# Refining a nanobody against SarZ

The target is the bacterial HTH-type transcriptional regulator SarZ.

Target sequence: MNTGDIISLISKISEKTNKFIINEMKSFGIKDLAPSHGDILFVLLKNEKLTMKEISEKINKDKSTVTALIDKLIKHGYVEKTRDFKDNRVVFVTLTKKGRELKPLFEAISHNLLSTAYKDINEEESEELLKTLVKLYNNF

Starting nanobody, numbered sequentially along the chain: QVQLQESGGGLVQAGGSLRLSCAASGSTGSIKFMGWYRQAPGKQREFVAISDEDSTAYAGSVKGRFTISRDNAKNTVYLQMNSLEPEDTAVYYCNVLAGRGSYWGQGTQVTVSA

Computed backbone of the complex, before any changes:
Amino acid sequence: MNTGDIISLISKISEKTNKFIINEMKSFGIKDLAPSHGDILFVLLKNEKLTMKEISEKINKDKSTVTALIDKLIKHGYVEKTRDFKDNRVVFVTLTKKGRELKPLFEAISHNLLSTAYKDINEEESEELLKTLVKLYNNF
Amino acid sequence: QVQLQESGGGLVQAGGSLRLSCAASGSTGSIKFMGWYRQAPGKQREFVAISDEDSTAYAGSVKGRFTISRDNAKNTVYLQMNSLEPEDTAVYYCNVLAGRGSYWGQGTQVTVSA
Repeated sequence: MNTGDIISLISKISEKTNKFIINEMKSFGIKDLAPSHGDILFVLLKNEKLTMKEISEKINKDKSTVTALIDKLIKHGYVEKTRDFKDNRVVFVTLTKKGRELKPLFEAISHNLLSTAYKDINEEESEELLKTLVKLYNNF
Repeated sequence: QVQLQESGGGLVQAGGSLRLSCAASGSTGSIKFMGWYRQAPGKQREFVAISDEDSTAYAGSVKGRFTISRDNAKNTVYLQMNSLEPEDTAVYYCNVLAGRGSYWGQGTQVTVSA
């Protein structure tokens, strides 16, 4: 393996990360959700209510993708939609009580992911990795 | 580094109660989450309960019967287990998430007889 393999390796790491998160969700009894559902739950835990547009911006996904993710979260009872009483074209998304009860589980999943990913990687190594990944990111 | 010491396991008849304790020592200032898992013979380790400073979550199979609580002054997590069933028989493990690490106790045996 050489430096020419880095882009492919990043893709493989992303796939491993997604599988890890899915397995962690299953171990906590959270089924039939993708990692992007967790991203939505995190932003809603930090914000009382958000529009579909605000969610799309915060998780960097297009509106059609966010709509599909929200529909599944509604099906599972984790989120709900409400309309703004002043402008009924505006729809807010909020967590239900059931959705808020997931907070410690998703925070633990996030911790476990980082604990696994950074095993035997010290702070200096992670800072250097961050600098290089930002450069790669900005070349696109 | 965080070291964990579980206690409180034992043999109990179905319908009975037990209280598990897990005391953390070492670099405890970075503890965010404390929780309990269990492993029955021939089965994979499964989640039981977790607590951060202001919220708790439970596995569906124990919700309403088990209660997790923390004493932050003592860096100790408890699991109150009521209405025990033979299916609760397992080794119970304390788990602590701190800094960039995940730490596990040696386990304490809980046996529930019919």

Every structure here is computed, and every verdict on binding is a prediction from a modelled interface, not a measurement.

## The CDR2 and CDR3 contacts

The first candidate, T56A + L97K, comes out ahead of the starting nanobody in the prediction and becomes the running best. In CDR3, K97 lies against target A108, H111 and N112 as the leucine did, showing how lysine's long carbon chain can stand in for a nonpolar side chain. A56 in CDR2 stays peripheral, while binder F33 gains contact with target H111. Either change could be responsible, and both carry forward.

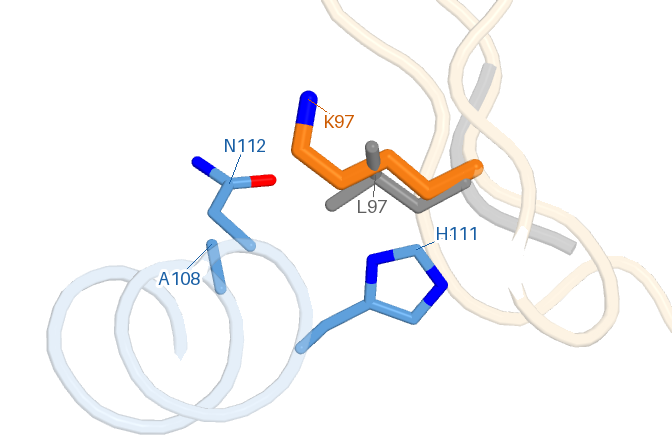
L97K beside target A108, H111 and N112, with the old side chain gray, the new one orange and target residues blue. Only one of the repeated predictions is pictured each time, with dashes for its possible hydrogen bonds; the text follows the consensus of the predictions, so the two can differ.

With I50E + A56Y, predicted binding is greatly reduced. In the running best, I50 sits lightly against target P104, L105 and A108, and A56 grazes target E101 and P104. The candidate cannot be placed reliably, so its contacts are unknown, though a charge may suit that nonpolar patch poorly.

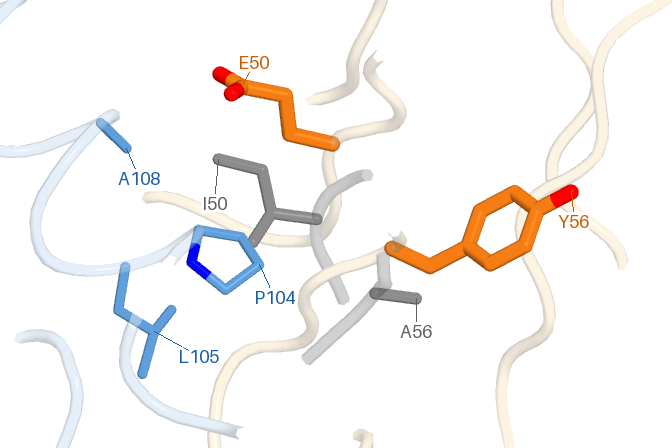
I50E + A56Y near target P104, L105 and A108.

I50K + D54E also underperforms badly in silico, again without a dependable pose. The change at 54 merely lengthens an acid near target K103, so the lysine is the likelier culprit. Both signs of charge have now appeared at position 50 in losing candidates.

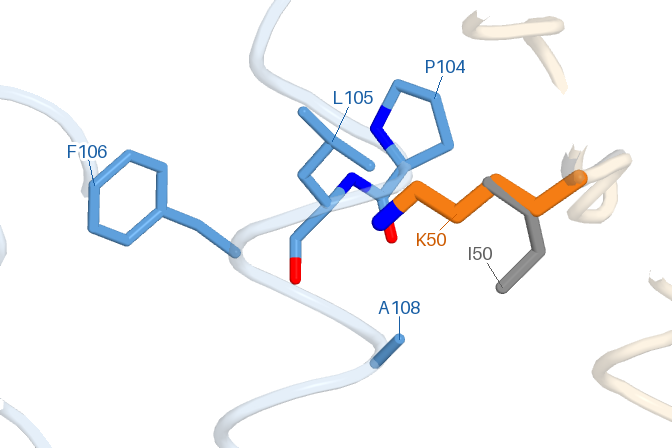
I50K laid onto the earlier design's pose, with target P104, L105, F106 and A108.

## The loops facing target H111 and Y118

The modelled interaction gets weaker with K32S + G99R. Binder position 32 loses its faint contact with target H111, and R99 only brushes that histidine, where G99 made a backbone hydrogen bond. Binder A98 takes over such a bond, but binder R100 leaves target Y118, suggesting that the loop shifts.

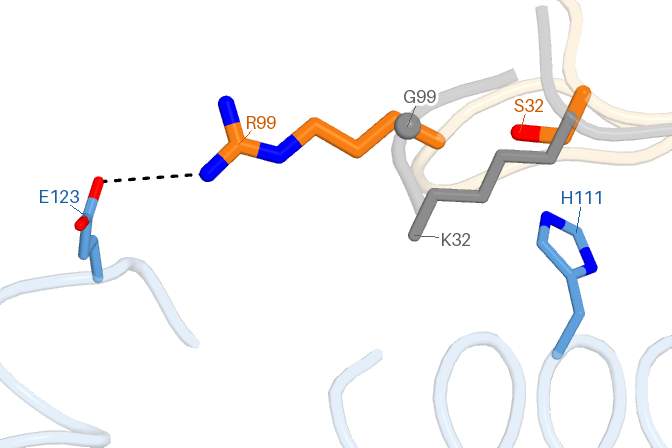
K32S + G99R with target H111 and E123.

K32Y + R100F falls far behind in the prediction. Y32 stays as marginal to target H111 as the lysine was. R100 rested on target Y118 and hydrogen-bonded to the backbone of target I121, whereas F100 settles against target L114 and S115. The new packing may be a poor trade, although the tyrosine could also contribute.

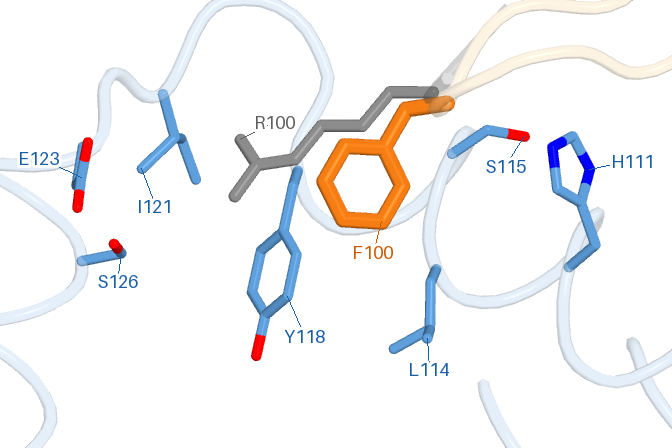
R100F among target residues including L114, S115, Y118 and I121.

Predicted binding drops sharply for S55E + R100D + G101T. D100 makes a backbone hydrogen bond to target S115 but gives up target Y118 and I121, while T101 only skims target H111. Binder E55 and I50 sit more closely on target P104, to no net benefit. One possible cause is the added negative charge, since this face of the target carries acids such as E107 and E123.

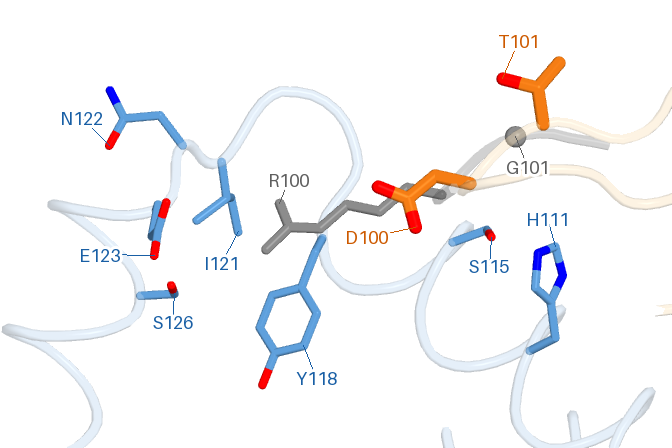
R100D + G101T with target residues including H111, S115, Y118 and E123.

## Along the target helix from P104 to N112

F33N + I50F + D54K underperforms by a wide margin in silico and yields no trustworthy pose. It removes the binder ring that covered target E107, A108 and H111, adds bulk beside target P104, and puts a positive charge near target K103. Any of these could be harmful.

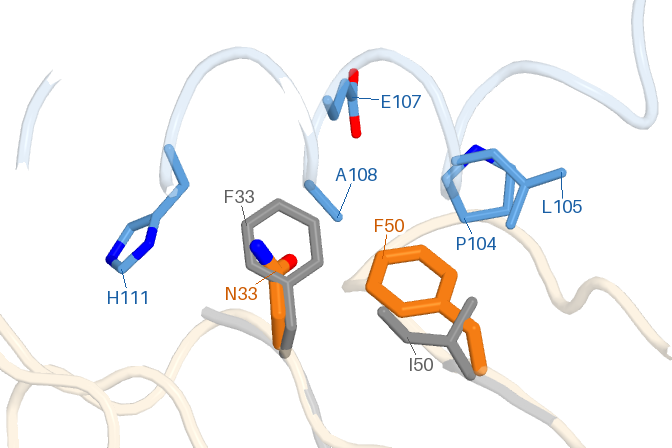
F33N + I50F laid onto the earlier design's pose, with target P104, L105, E107, A108 and H111.

For K97N + G99N + R100S, the modelled interaction gets much weaker, and the nanobody's placement is uncertain. K97 had lain along target A108, H111 and N112, G99 had bonded to target H111, and R100 had reached target Y118 and I121. Shortening both long, positive side chains while replacing a flexible glycine may disturb CDR3 too much.

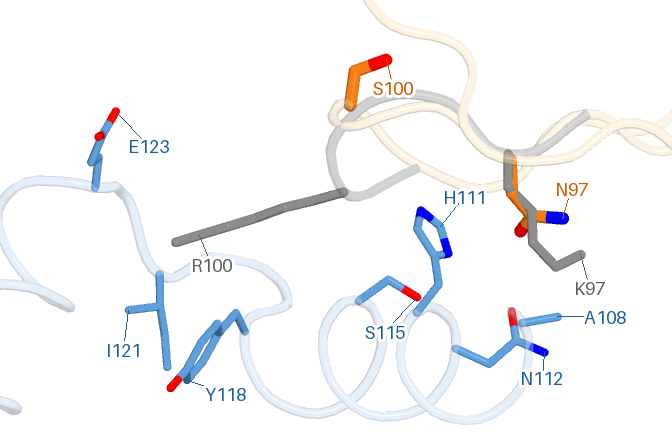
K97N + R100S laid onto the earlier design's pose, with target residues including A108, H111, N112 and Y118.

S30G + F33L + G99R comes out far ahead in the prediction, and all three changes pass into the running best. L33 keeps target E107 and A108 but trades H111 for P104. Around it, binder I50 closes on target P104, binder D52 meets target E107, and the binder's G101 backbone hydrogen-bonds to target H111.

Position 30 has no lasting contact before or after, and R99 loses the glycine's bond to target H111, as it did in an earlier, losing candidate. A better fit from leucine is therefore a plausible explanation, but no candidate isolates it.

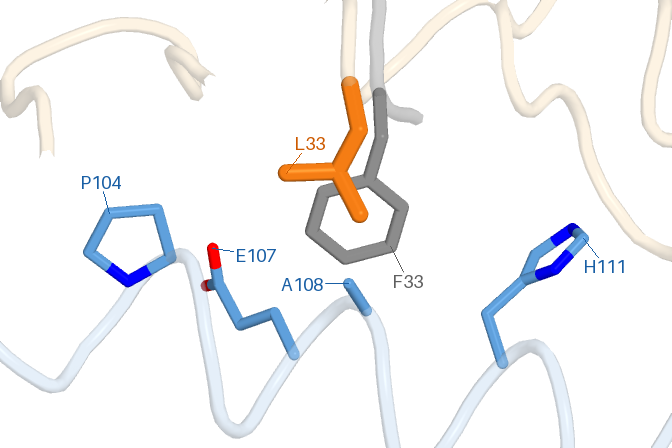
F33L against target P104, E107, A108 and H111.

Against this new running best, L33I + I50K + A56L shows greatly reduced predicted binding, with no reliable pose to inspect. Lysine again replaces the isoleucine that rests on target P104. Moving the side-chain branch closer to the backbone at 33, or enlarging the peripheral A56, may add to the cost.

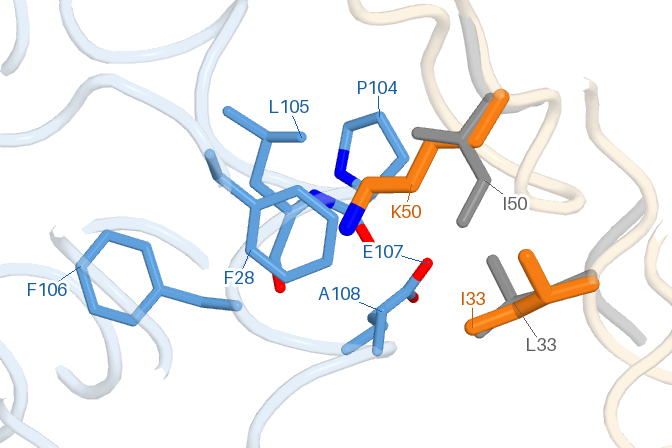
L33I + I50K laid onto the earlier design's pose, with target residues including F28, P104, E107 and A108.

## CDR2 beside target K103 and P104

D52T + R100L underperforms in silico. T52 still meets target P104 but loses the aspartate's salt bridge to target K103, and L100 lets go of target S115 and Y118. Binder A57 gains contact with target P104 as binder L33 loses it. The missing salt bridge is a reasonable suspect, though both ends of the interface are altered.

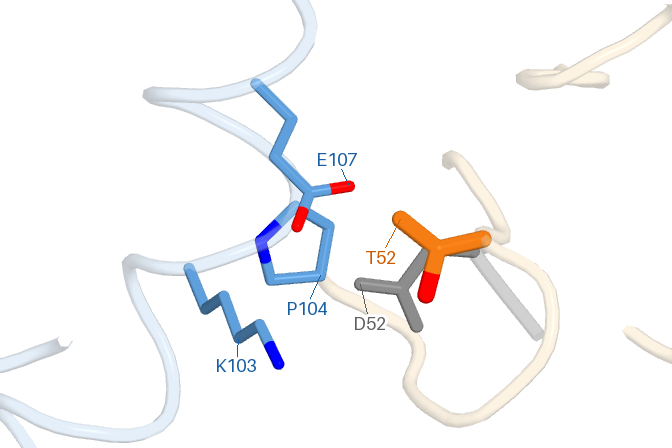
D52T beside target K103, P104 and E107.

The modelled interaction is far weaker with I50F + A56W + G101Y. F50 contacts target F28 in place of P104, W56 remains at the fringe, and Y101 preserves the backbone bond to target H111. These modest differences do not explain so large a loss, though the added rings may be hard to accommodate.

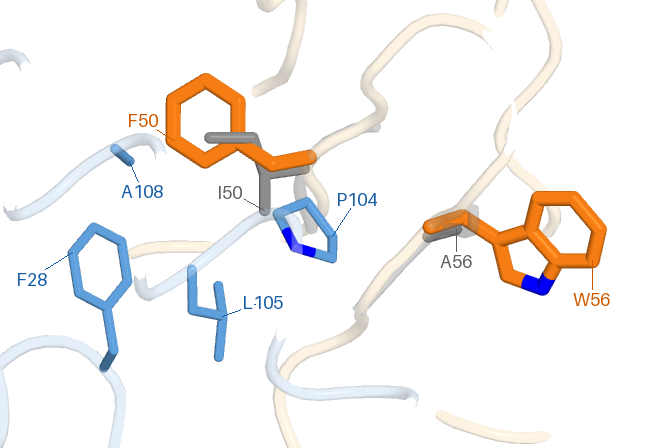
I50F + A56W with target F28, P104, L105 and A108.

I50A + D52Q + G101D lands behind in the prediction. A50 hardly reaches target P104, while D101 keeps the backbone bond to target H111. Q52 gives up the salt bridge to target K103 but turns a like-charge encounter with target E107 into a hydrogen bond. Binder E53 now pairs with target K103, and binder S55 and A57 move against target P104. New contacts need not add up to a gain, and here they may fail to offset the lost isoleucine packing.

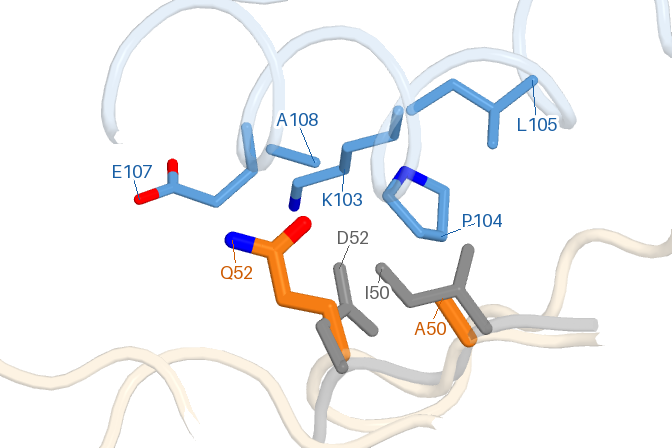
I50A + D52Q with target K103, P104, L105, E107 and A108.

Predicted binding is reduced by D52W + R99G. W52 spreads over target K103, P104 and E107 but cannot form a salt bridge, while G99 regains its backbone bond to target H111. Binder L33 slips off target P104, as binder A57 reaches that proline and binder I50 reaches target F28. Taken together, the replacements at 52 suggest that a small acid suits this site.

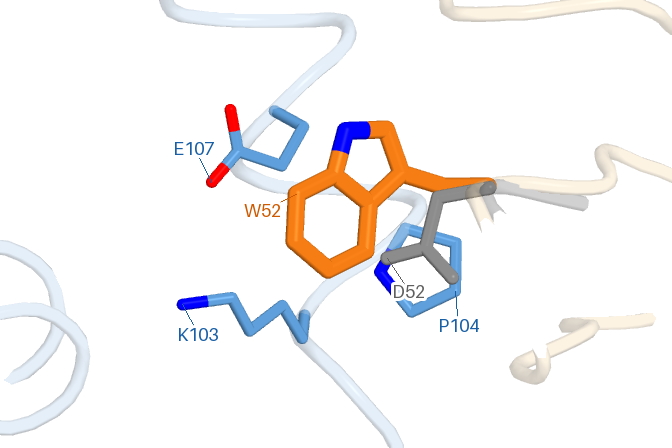
D52W against target K103, P104 and E107.

## CDR3 beside target N112 and S115

R99G + R100G leaves predicted binding essentially unchanged, so the running best stays. G99 recovers the backbone bond to target H111, while G100 loses the bond to target S115 and the contact with target Y118. These effects may cancel. The arginines thus appear dispensable as a pair, which cautions against blaming earlier losses solely on the removal of R100.

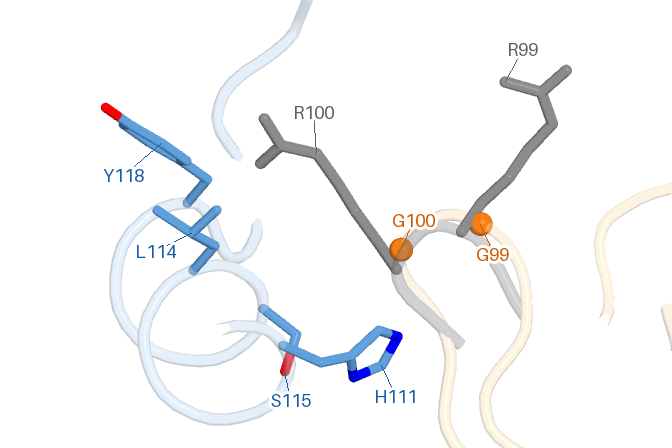
R99G + R100G with target H111, L114, S115 and Y118.

K97S + S102Y underperforms heavily in silico. K97 lay on target A108 and H111 and hydrogen-bonded to target N112, whereas the short serine retains only the histidine. Y102 rests against target N112, where S102 had just grazed target H111. Lost reach at 97 would fit both this result and the earlier candidate with asparagine there, although neither tests that position alone.

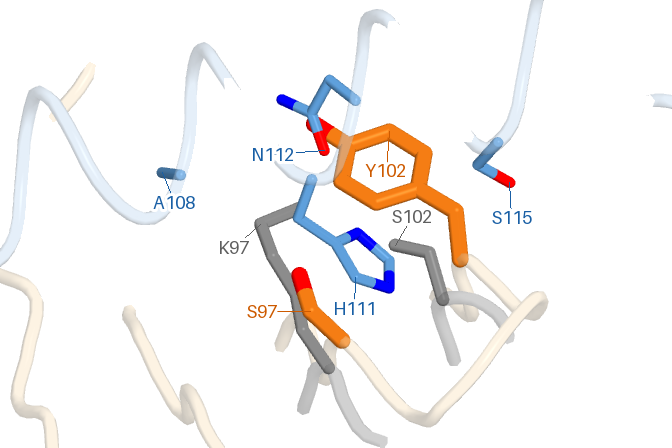
K97S + S102Y with target A108, H111, N112 and S115.

## The whole interface

The best design overall carries S30G + F33L + T56A + L97K + G99R. It far outperforms the starting nanobody in silico, and its interface is modelled with confidence.

Final sequence: QVQLQESGGGLVQAGGSLRLSCAASGSTGGIKLMGWYRQAPGKQREFVAISDEDSAAYAGSVKGRFTISRDNAKNTVYLQMNSLEPEDTAVYYCNVKARRGSYWGQGTQVTVSA

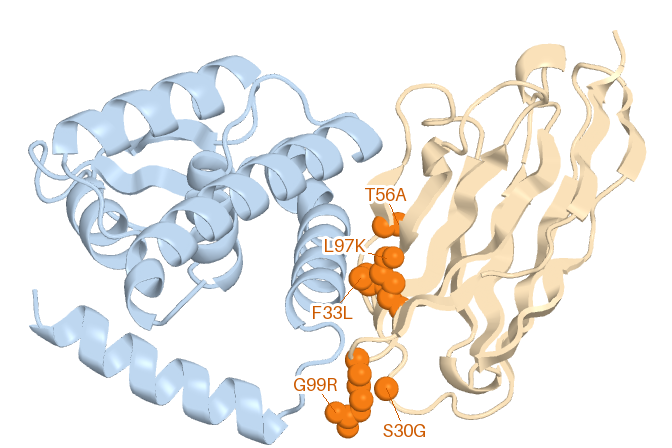
The final complex, with the target pale blue, the binder pale orange and side chains that differ from the start as orange spheres.

Because changes always came in groups, preferences at single positions remain inferences. The predictions favor a nonpolar center, with medium-sized aliphatic side chains at binder 33 and 50: L33 against target P104, E107 and A108, and I50 against target P104. Binder F47 and A57, never varied, cover target L105, and F47 also meets target F28. Complementary charges border this center, with binder D52 and D54 pairing with target K103, and binder K63 with target E101.

In CDR3, the predictions favor a long side chain at 97, such as a lysine that lies along target A108 and H111 and bonds to N112, together with a backbone hydrogen bond from the loop to target H111. Binder positions 99 and 100 tolerate either paired arginines or paired glycines. The changes to avoid, judging by the candidates with reduced predicted binding, are a charged, aromatic or very small residue at 50, loss of the aspartate at 52, bulk at 56 and a short polar residue at 97.